# Swapping residues in an antibody Fv against 3-deoxy-D-manno-octulosonate 8-phosphate phosphatase

The target is 3-deoxy-D-manno-octulosonate 8-phosphate phosphatase from Cystobacterineae.

Target sequence: MNQDLESLKARVARLSVMIFDIDGTLTDGRIFWVPNSGWTQMYSVRDGMGIKRLQEVGIEVAAISGGDSLSAQMRMQSLGLRHVHFGSQDKVAHFEKLLGILNVSAENCGYMGDEVVDLPLLNAVGFSATVPEAPDEVRAQVHYVAQRAAGFGAAREVCEFILKHRTRSAPAT

Starting Fv, numbered sequentially along each chain: VH: QVQLQESGPGLVKPSQTLSLTCSFSGFSLSTSAVGMGWIRQPSGKGLEWLAHIQLNNQKYYNPSLKSRLTISKDTSKNQVSLKITSVTAADTAVYFCAHLELFNIPLEYWGQGTLVTVSS VL: DIQMTQSTSSLSASVGDRVTITCRASQSVRNYLNWYQQKPGKAVKLLIYYAKILQSGVPSRFSGSGSGTDYTLTISSLQQEDFATYFCQQNLSYPYTFGQGTKLEIK

Predicted starting complex, target first:
Amino acid sequence: MNQDLESLKARVARLSVMIFDIDGTLTDGRIFWVPNSGWTQMYSVRDGMGIKRLQEVGIEVAAISGGDSLSAQMRMQSLGLRHVHFGSQDKVAHFEKLLGILNVSAENCGYMGDEVVDLPLLNAVGFSATVPEAPDEVRAQVHYVAQRAAGFGAAREVCEFILKHRTRSAPAT
Amino acid sequence: QVQLQESGPGLVKPSQTLSLTCSFSGFSLSTSAVGMGWIRQPSGKGLEWLAHIQLNNQKYYNPSLKSRLTISKDTSKNQVSLKITSVTAADTAVYFCAHLELFNIPLEYWGQGTLVTVSS
Amino acid sequence: DIQMTQSTSSLSASVGDRVTITCRASQSVRNYLNWYQQKPGKAVKLLIYYAKILQSGVPSRFSGSGSGTDYTLTISSLQQEDFATYFCQQNLSYPYTFGQGTKLEIK
């Protein structure tokens, strides 16, 4: 069951880290072949801007992905992410390593993912989000379901929600 | 196994352009998303980061030297190059290339360095 | 530019000693701080990245600690091969500046 607005505000106010799945969250899940580059995906520049704005206010942005394509690696690098795990078969294990690296607790982290395999991590974080295309099972268990589609601004929408409510003492200027 | 080797002219006259090449093996800039950087050390002094280049051709330069620096790559030859224009005695140093880890961006593996002397 | 200061330029110690080398940044680097070891005639070696993460192949006697502006490299029991010059470097923001180095010498 999704949270009411005051509960959501409280959750995002504790965030210092926001973690994204890649395929089906930052992308629309479609792939295409590029000669000499292999299978690749399309990303939204709007989502990229949301991620950059989180970084500008000091929120660490990370990615944990089951995939490992060169396209995804290059996209995460272009966004300036400093903590990215590819080829993950156990996202909770990678998340726990990241907690130790960043010296934060799970309640200070958010995660946005789109599939049943994401549920263990979605349930472990202090703020969970998904896309409207996610299975009913996933949408029913997260705190926030984006209205915009995956790969078409869903991640940007979540980033803007975090930016709006992350702290009541944030710079007003 | 990652291996890096700098090569350079050894001696360069003032006002000329210094050209350095880093040859590497154990990875490919065309198929992995790693970066390559250049660092120098004047005799008896500390380390100075100069530039790095990433697979997506993003280039980063030390602002104090930016107008004189050009970094480039040749992925078919597994080489990264650095040019420094209008050299002076202050550019005399050991020059190192280094492999950058993709996201944490430490200088993970370094070459042995090559001495460049700027002298008449 | 973020300035990195290693207040001790040279340090003498004996094999078996616990050695601490400090590094201070002019502003918070949020643990984006690396430690390197330099020996004459050898390639520079990454020891520690992100303030405390040990690079693969580096002995466990090396550790990193600190936060914000103040960071420490510790060698728990000094070995003969550890006599070298040690540099800190911030890689939070560009340009990625180094400390001036601390030379660790045999007593």

All structures and changes in binding described here are computational predictions, not measurements.

## Round 1: light-chain R30L and I53V

Light-chain R30L and I53V together are predicted to be strongly deleterious. In the starting design, light-chain R30 grazes target G58 and E60, and light-chain I53 rests against target I101. The swaps remove a positive charge near a glutamate and shorten a hydrophobic side chain. Either could matter, but the variant cannot be placed reliably on the target.

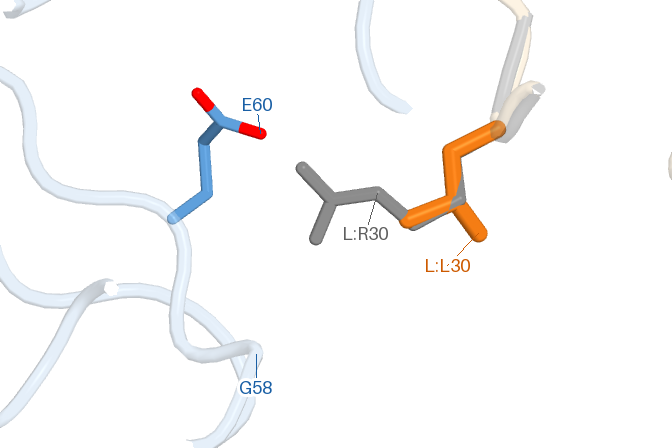
Light-chain R30L is overlaid on the earlier pose near target G58 and E60, with the old side chain gray, the new one orange and target residues blue. In every panel, a dashed line is a polar contact in that particular model; the text counts only contacts that most of the models share.

## Round 2: heavy-chain I105L and light-chain L92N

Pairing heavy-chain I105L with light-chain L92N is predicted to boost binding. The new leucine lies against target R82 as isoleucine did, and light-chain position 92 still only brushes that arginine. Heavy-chain A33 gains contact with target M74, so a subtle repositioning may contribute. Both swaps carry forward.

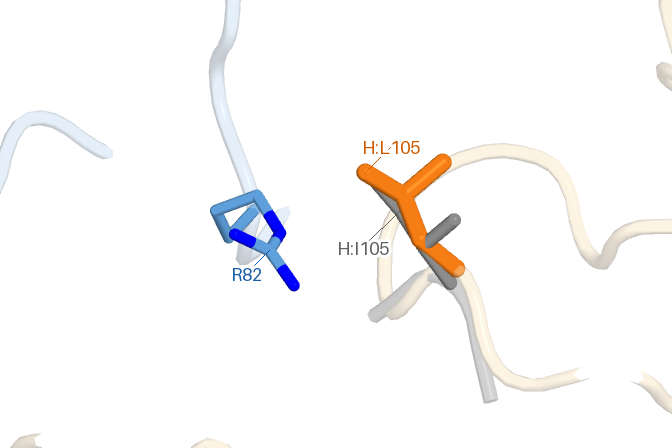
Heavy-chain I105L is shown beside target R82.

## Round 3: heavy-chain L102P and F103Y

With heavy-chain L102P and F103Y, the design comes out far behind in the prediction. Beforehand, heavy-chain L102 touches target Q77, while heavy-chain F103 nestles among target Q73, M76, Q77, R82, V84 and F86 and hydrogen-bonds to R82 through its own backbone. Proline restricts the CDR-H3 loop, and tyrosine brings a hydroxyl to a partly hydrophobic site. No dependable bound structure emerges to distinguish their effects.

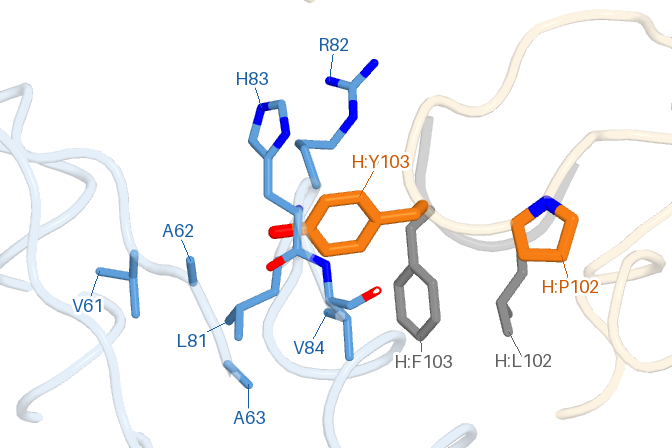
Heavy-chain F103Y and L102P are overlaid on the earlier pose near target L81, R82, H83 and V84.

## Round 4: heavy-chain S30T, T31Q and N56W

Heavy-chain S30T, T31Q and N56W are predicted to diminish binding sharply. Heavy-chain position 30 loses its faint touch on target L70, position 31 stays disengaged, and tryptophan meets target M74 as asparagine did. Heavy-chain A33, however, loses its contact with target M74 and its backbone hydrogen bond to target Q77, suggesting that the added bulk displaces CDR-H1.

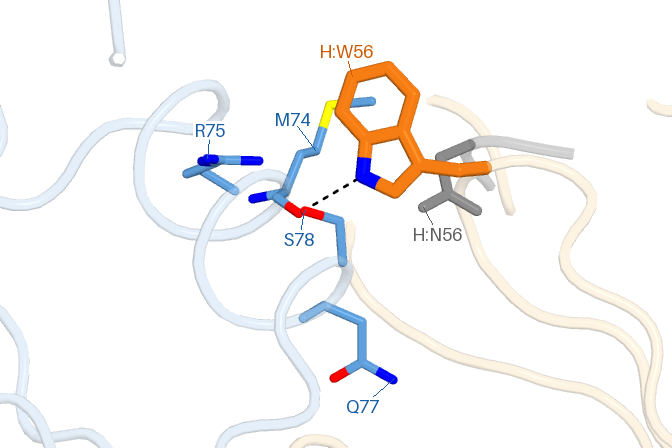
Heavy-chain N56W appears with target M74, R75, Q77 and S78.

## Round 5: heavy-chain L105G and light-chain N91S

The combination of heavy-chain L105G and light-chain N91S is predicted to be severely damaging. Both original residues engage target R82, the leucine by packing and the asparagine through its backbone. The variant has no trustworthy placement, though glycine plausibly removes support for the arginine and loosens the loop.

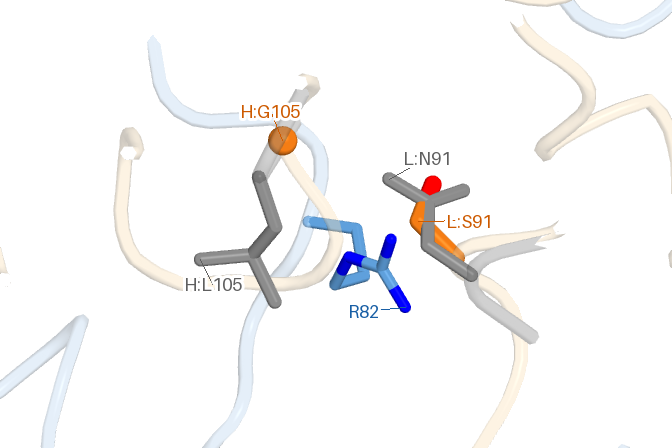
Light-chain N91S and heavy-chain L105G are superimposed on the earlier pose beside target R82.

## Round 6: heavy-chain F103Y and light-chain Y50R

Heavy-chain F103Y with light-chain Y50R is predicted to be highly deleterious. Light-chain Y50 normally covers target H83, I101 and L102, a largely hydrophobic patch that probably suits a ring better than a charged arginine. The central phenylalanine changes too, and the new contacts are too uncertain to assign blame.

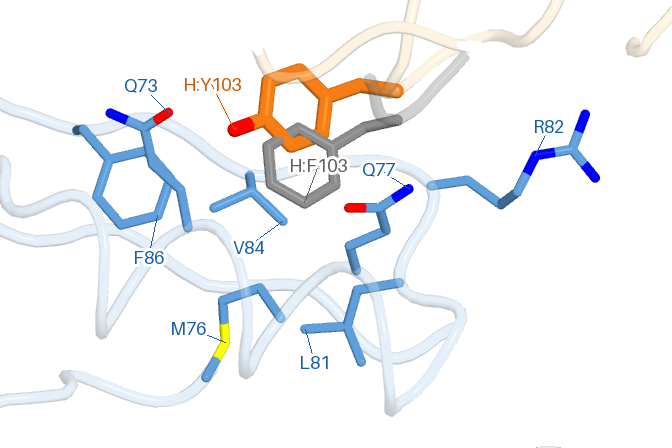
Heavy-chain F103Y is shown among target Q73, M76, V84 and F86.

## Round 7: heavy-chain F103Y and light-chain N91H

Combining heavy-chain F103Y with light-chain N91H leaves the design far behind in the prediction. Both original residues make backbone hydrogen bonds to target R82. Enlarging them together may crowd that arginine, but the model finds no convincing complex in which to check this.

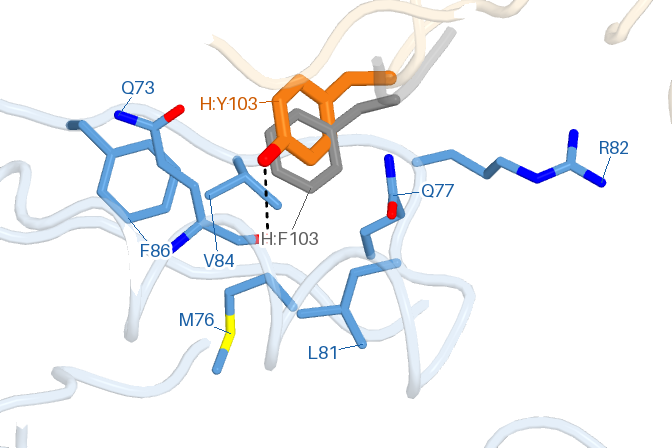
Heavy-chain F103Y appears near target Q77, L81, R82 and V84.

## Round 8: heavy-chain S32R, F103I and L105I

Heavy-chain S32R, F103I and L105I are predicted to diminish binding greatly. A long, charged residue replaces a serine that skims target L70, the ring against target V84 and F86 disappears, and the leucine beside target R82 reverts. Losing the ring's broad contact is a plausible cause, although the variant's binding geometry is unresolved.

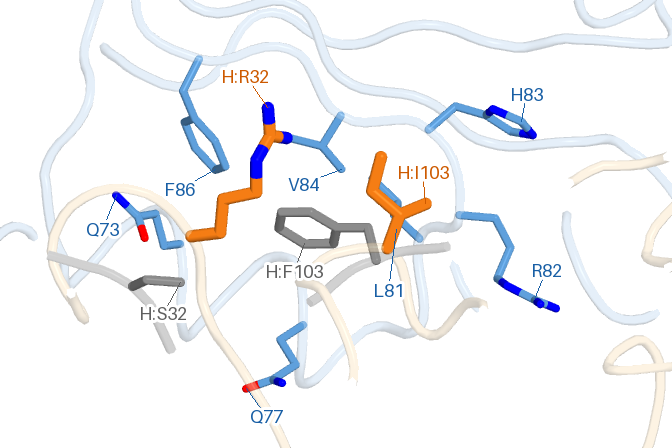
Heavy-chain F103I and S32R are drawn with target Q73, Q77, R82, V84 and F86.

## Round 9: heavy-chain Q54L, L102P and N104Q

Together, heavy-chain Q54L, L102P and N104Q are predicted to be strongly beneficial. Heavy-chain Q104 keeps its backbone hydrogen bond to target R82 and adds bonds to that residue's backbone and to target H83, probably because glutamine reaches farther than asparagine. At target Q77, heavy-chain P102 replaces packing with a backbone hydrogen bond, while heavy-chain L54 preserves the existing contact. Heavy-chain A33 lets go of target M74.

The same proline appeared in round 3, so it is evidently not harmful in every setting. All three swaps enter the best design so far and share the credit.

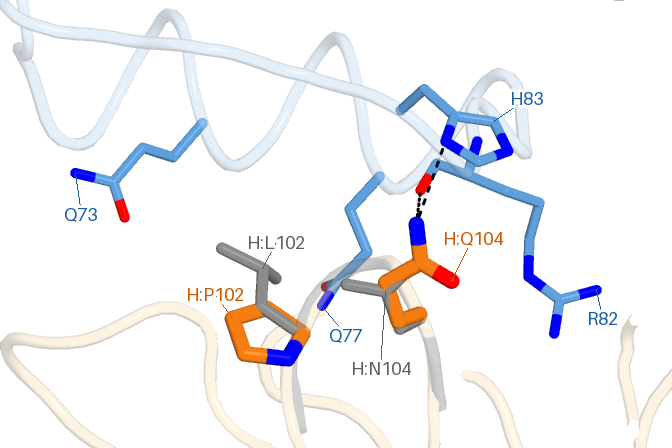
Heavy-chain N104Q and L102P are shown with target Q73, Q77, R82 and H83.

## Round 10: heavy-chain G35I and F103Y

Heavy-chain G35I plus F103Y is predicted to be neutral. Isoleucine reaches target Q77, which glycine did not, and tyrosine hydrogen-bonds to the backbone of target Q73 while retaining most of the ring's packing. Heavy-chain N56 gains contact with target M74, and light-chain N91 adds a hydrogen bond to target R82, but heavy-chain P102 trades its bond to target Q77 for packing. Gains and costs may cancel, and the pair is not adopted.

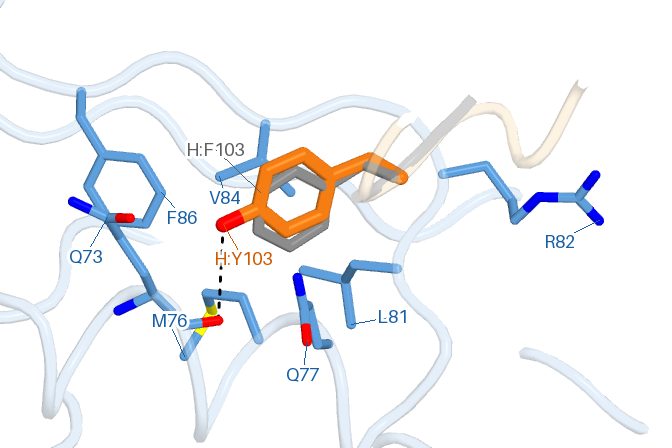
Heavy-chain F103Y sits among target Q73, M76, Q77 and F86.

## Round 11: light-chain K52E and N91Q

Light-chain K52E and N91Q are predicted to be very damaging. Light-chain K52 had touched target I101 and hydrogen-bonded to the backbone of target G100. Glutamate cannot donate such a bond to a carbonyl, and lengthening light-chain N91 might disturb its backbone bond to target R82. Without a reliable complex, both explanations remain tentative.

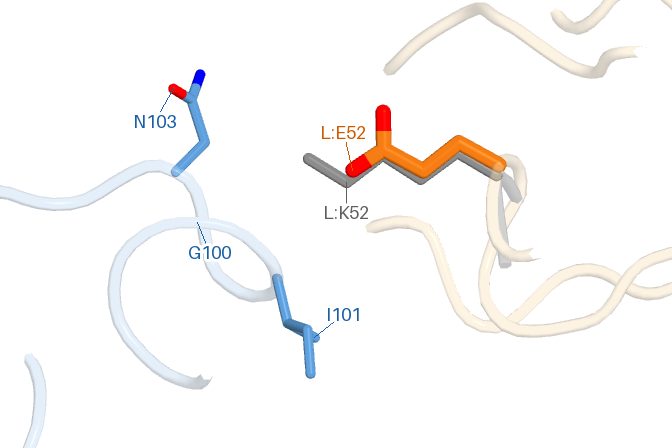
Light-chain K52E is overlaid on the earlier pose near target G100, I101 and N103.

## Round 12: heavy-chain S32P and F103Y, light-chain N91T

The variant carrying heavy-chain S32P and F103Y with light-chain N91T comes out behind in the prediction. Where serine only skimmed target L70, proline contacts target L70 and Q73 and makes a backbone hydrogen bond to target Q77. Tyrosine and threonine add hydrogen bonds to target Q73 and R82, respectively. Yet target Q77 loses its bonds from heavy-chain A33 and P102, the latter now just packing, and its contact with heavy-chain L54. These losses may outweigh the additions.

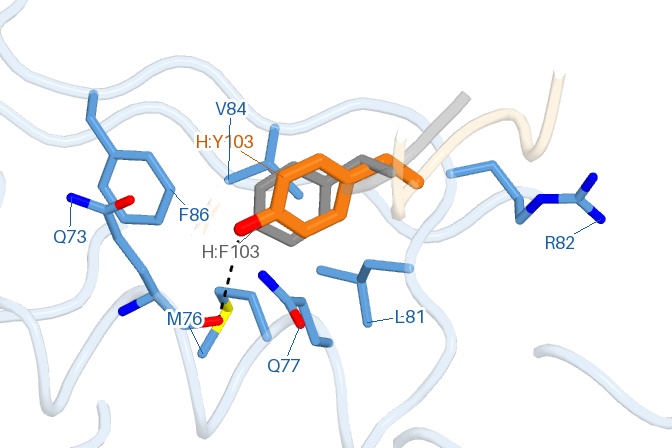
Heavy-chain F103Y is drawn beside target Q73, Q77, R82 and V84.

## Round 13: heavy-chain S32W and L54Q, light-chain Y50L

Heavy-chain S32W and L54Q with light-chain Y50L are predicted to be deleterious. Tryptophan reaches target Q73, and glutamine maintains contact with target Q77. Light-chain L50 still touches target H83 but misses I101 and L102, and light-chain K52 also slips off target I101. Heavy-chain Q104 loses the bonds it gained in round 9. A looser hold on this side of the site probably explains the decline.

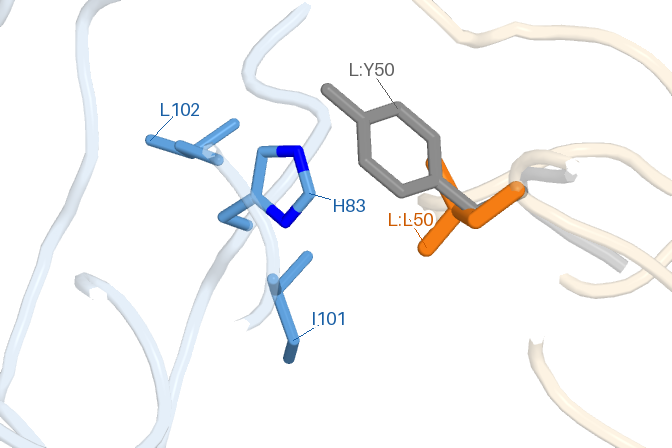
Light-chain Y50L is shown with target H83, I101 and L102.

## Round 14: heavy-chain F103Y and L105I, light-chain N92R

Introducing heavy-chain F103Y and L105I with light-chain N92R is predicted to diminish binding steeply. Tyrosine again bonds to the backbone of target Q73, isoleucine still lies against target R82, and light-chain position 92 remains marginal. Light-chain R30 even gains a hydrogen bond to the backbone of target G58. The contacts do not explain this result.

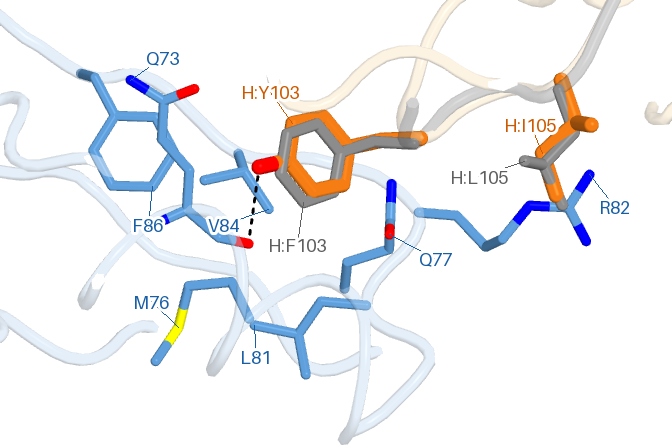
Heavy-chain F103Y and L105I appear with target Q73, R82, V84 and F86.

## Round 15: heavy-chain G35I and E108D

Heavy-chain G35I with E108D is predicted to be advantageous. As in round 10, isoleucine adds packing against target Q77, and heavy-chain N56 meets target M74. Neither acidic residue at heavy-chain position 108 contacts the target consistently. The added packing is a plausible explanation, but an indirect effect of the shorter aspartate cannot be excluded. Both swaps are kept.

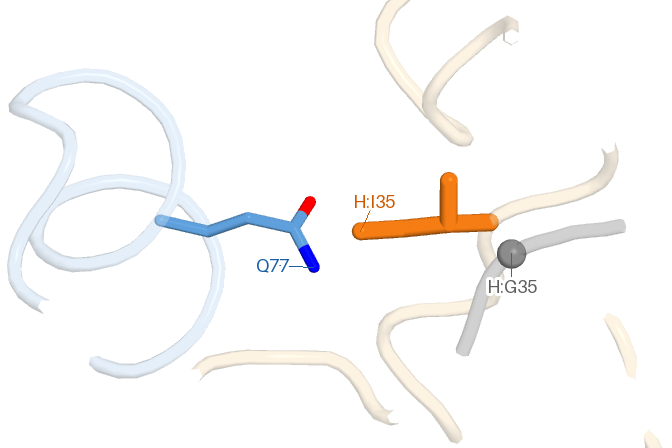
Heavy-chain G35I is shown beside target Q77.

## The resulting design

The best design overall carries heavy-chain G35I, Q54L, L102P, N104Q, I105L and E108D with light-chain L92N. It comes out far ahead of the start in the prediction, and its interface is modelled with confidence.

Final sequence: VH: QVQLQESGPGLVKPSQTLSLTCSFSGFSLSTSAVIMGWIRQPSGKGLEWLAHILLNNQKYYNPSLKSRLTISKDTSKNQVSLKITSVTAADTAVYFCAHLEPFQLPLDYWGQGTLVTVSS VL: DIQMTQSTSSLSASVGDRVTITCRASQSVRNYLNWYQQKPGKAVKLLIYYAKILQSGVPSRFSGSGSGTDYTLTISSLQQEDFATYFCQQNNSYPYTFGQGTKLEIK

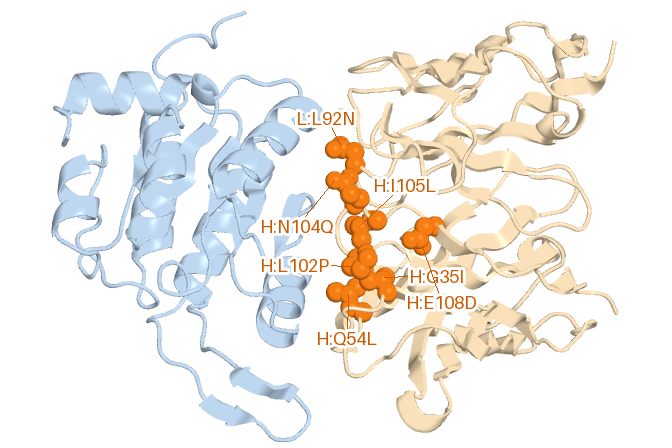
The whole complex shows the target in pale blue and the binder in pale orange, with side chains that differ from the start as orange spheres.

## What this target wants from a binder

The predictions favor a CDR-H3 fitted around target R82: phenylalanine at heavy-chain 103 for broad packing, glutamine at 104 for hydrogen bonds to target R82 and H83, and leucine at 105 against the arginine. Light-chain N91 adds polar support. Along the target helix bearing L70, M74 and Q77, they favor aliphatic side chains at heavy-chain 35, 54 and 55, with the backbone bond from heavy-chain A33 intact.

On the other side, the favored design keeps aromatic light-chain Y50 and aliphatic I53 against target I101, and a hydrogen-bond donor at light-chain 52 for target G100. Light-chain Y32 hydrogen-bonds to target E60 and H83, while light-chain R30 forms a salt bridge with that glutamate.

The predictions discourage combinations that strip bonds from target Q77, uncover target I101 and L102, or replace light-chain N91. No variant replacing heavy-chain F103 comes out ahead, even when tyrosine adds a hydrogen bond. Because every round changes several residues, these preferences are firmer for the combinations than for any single swap.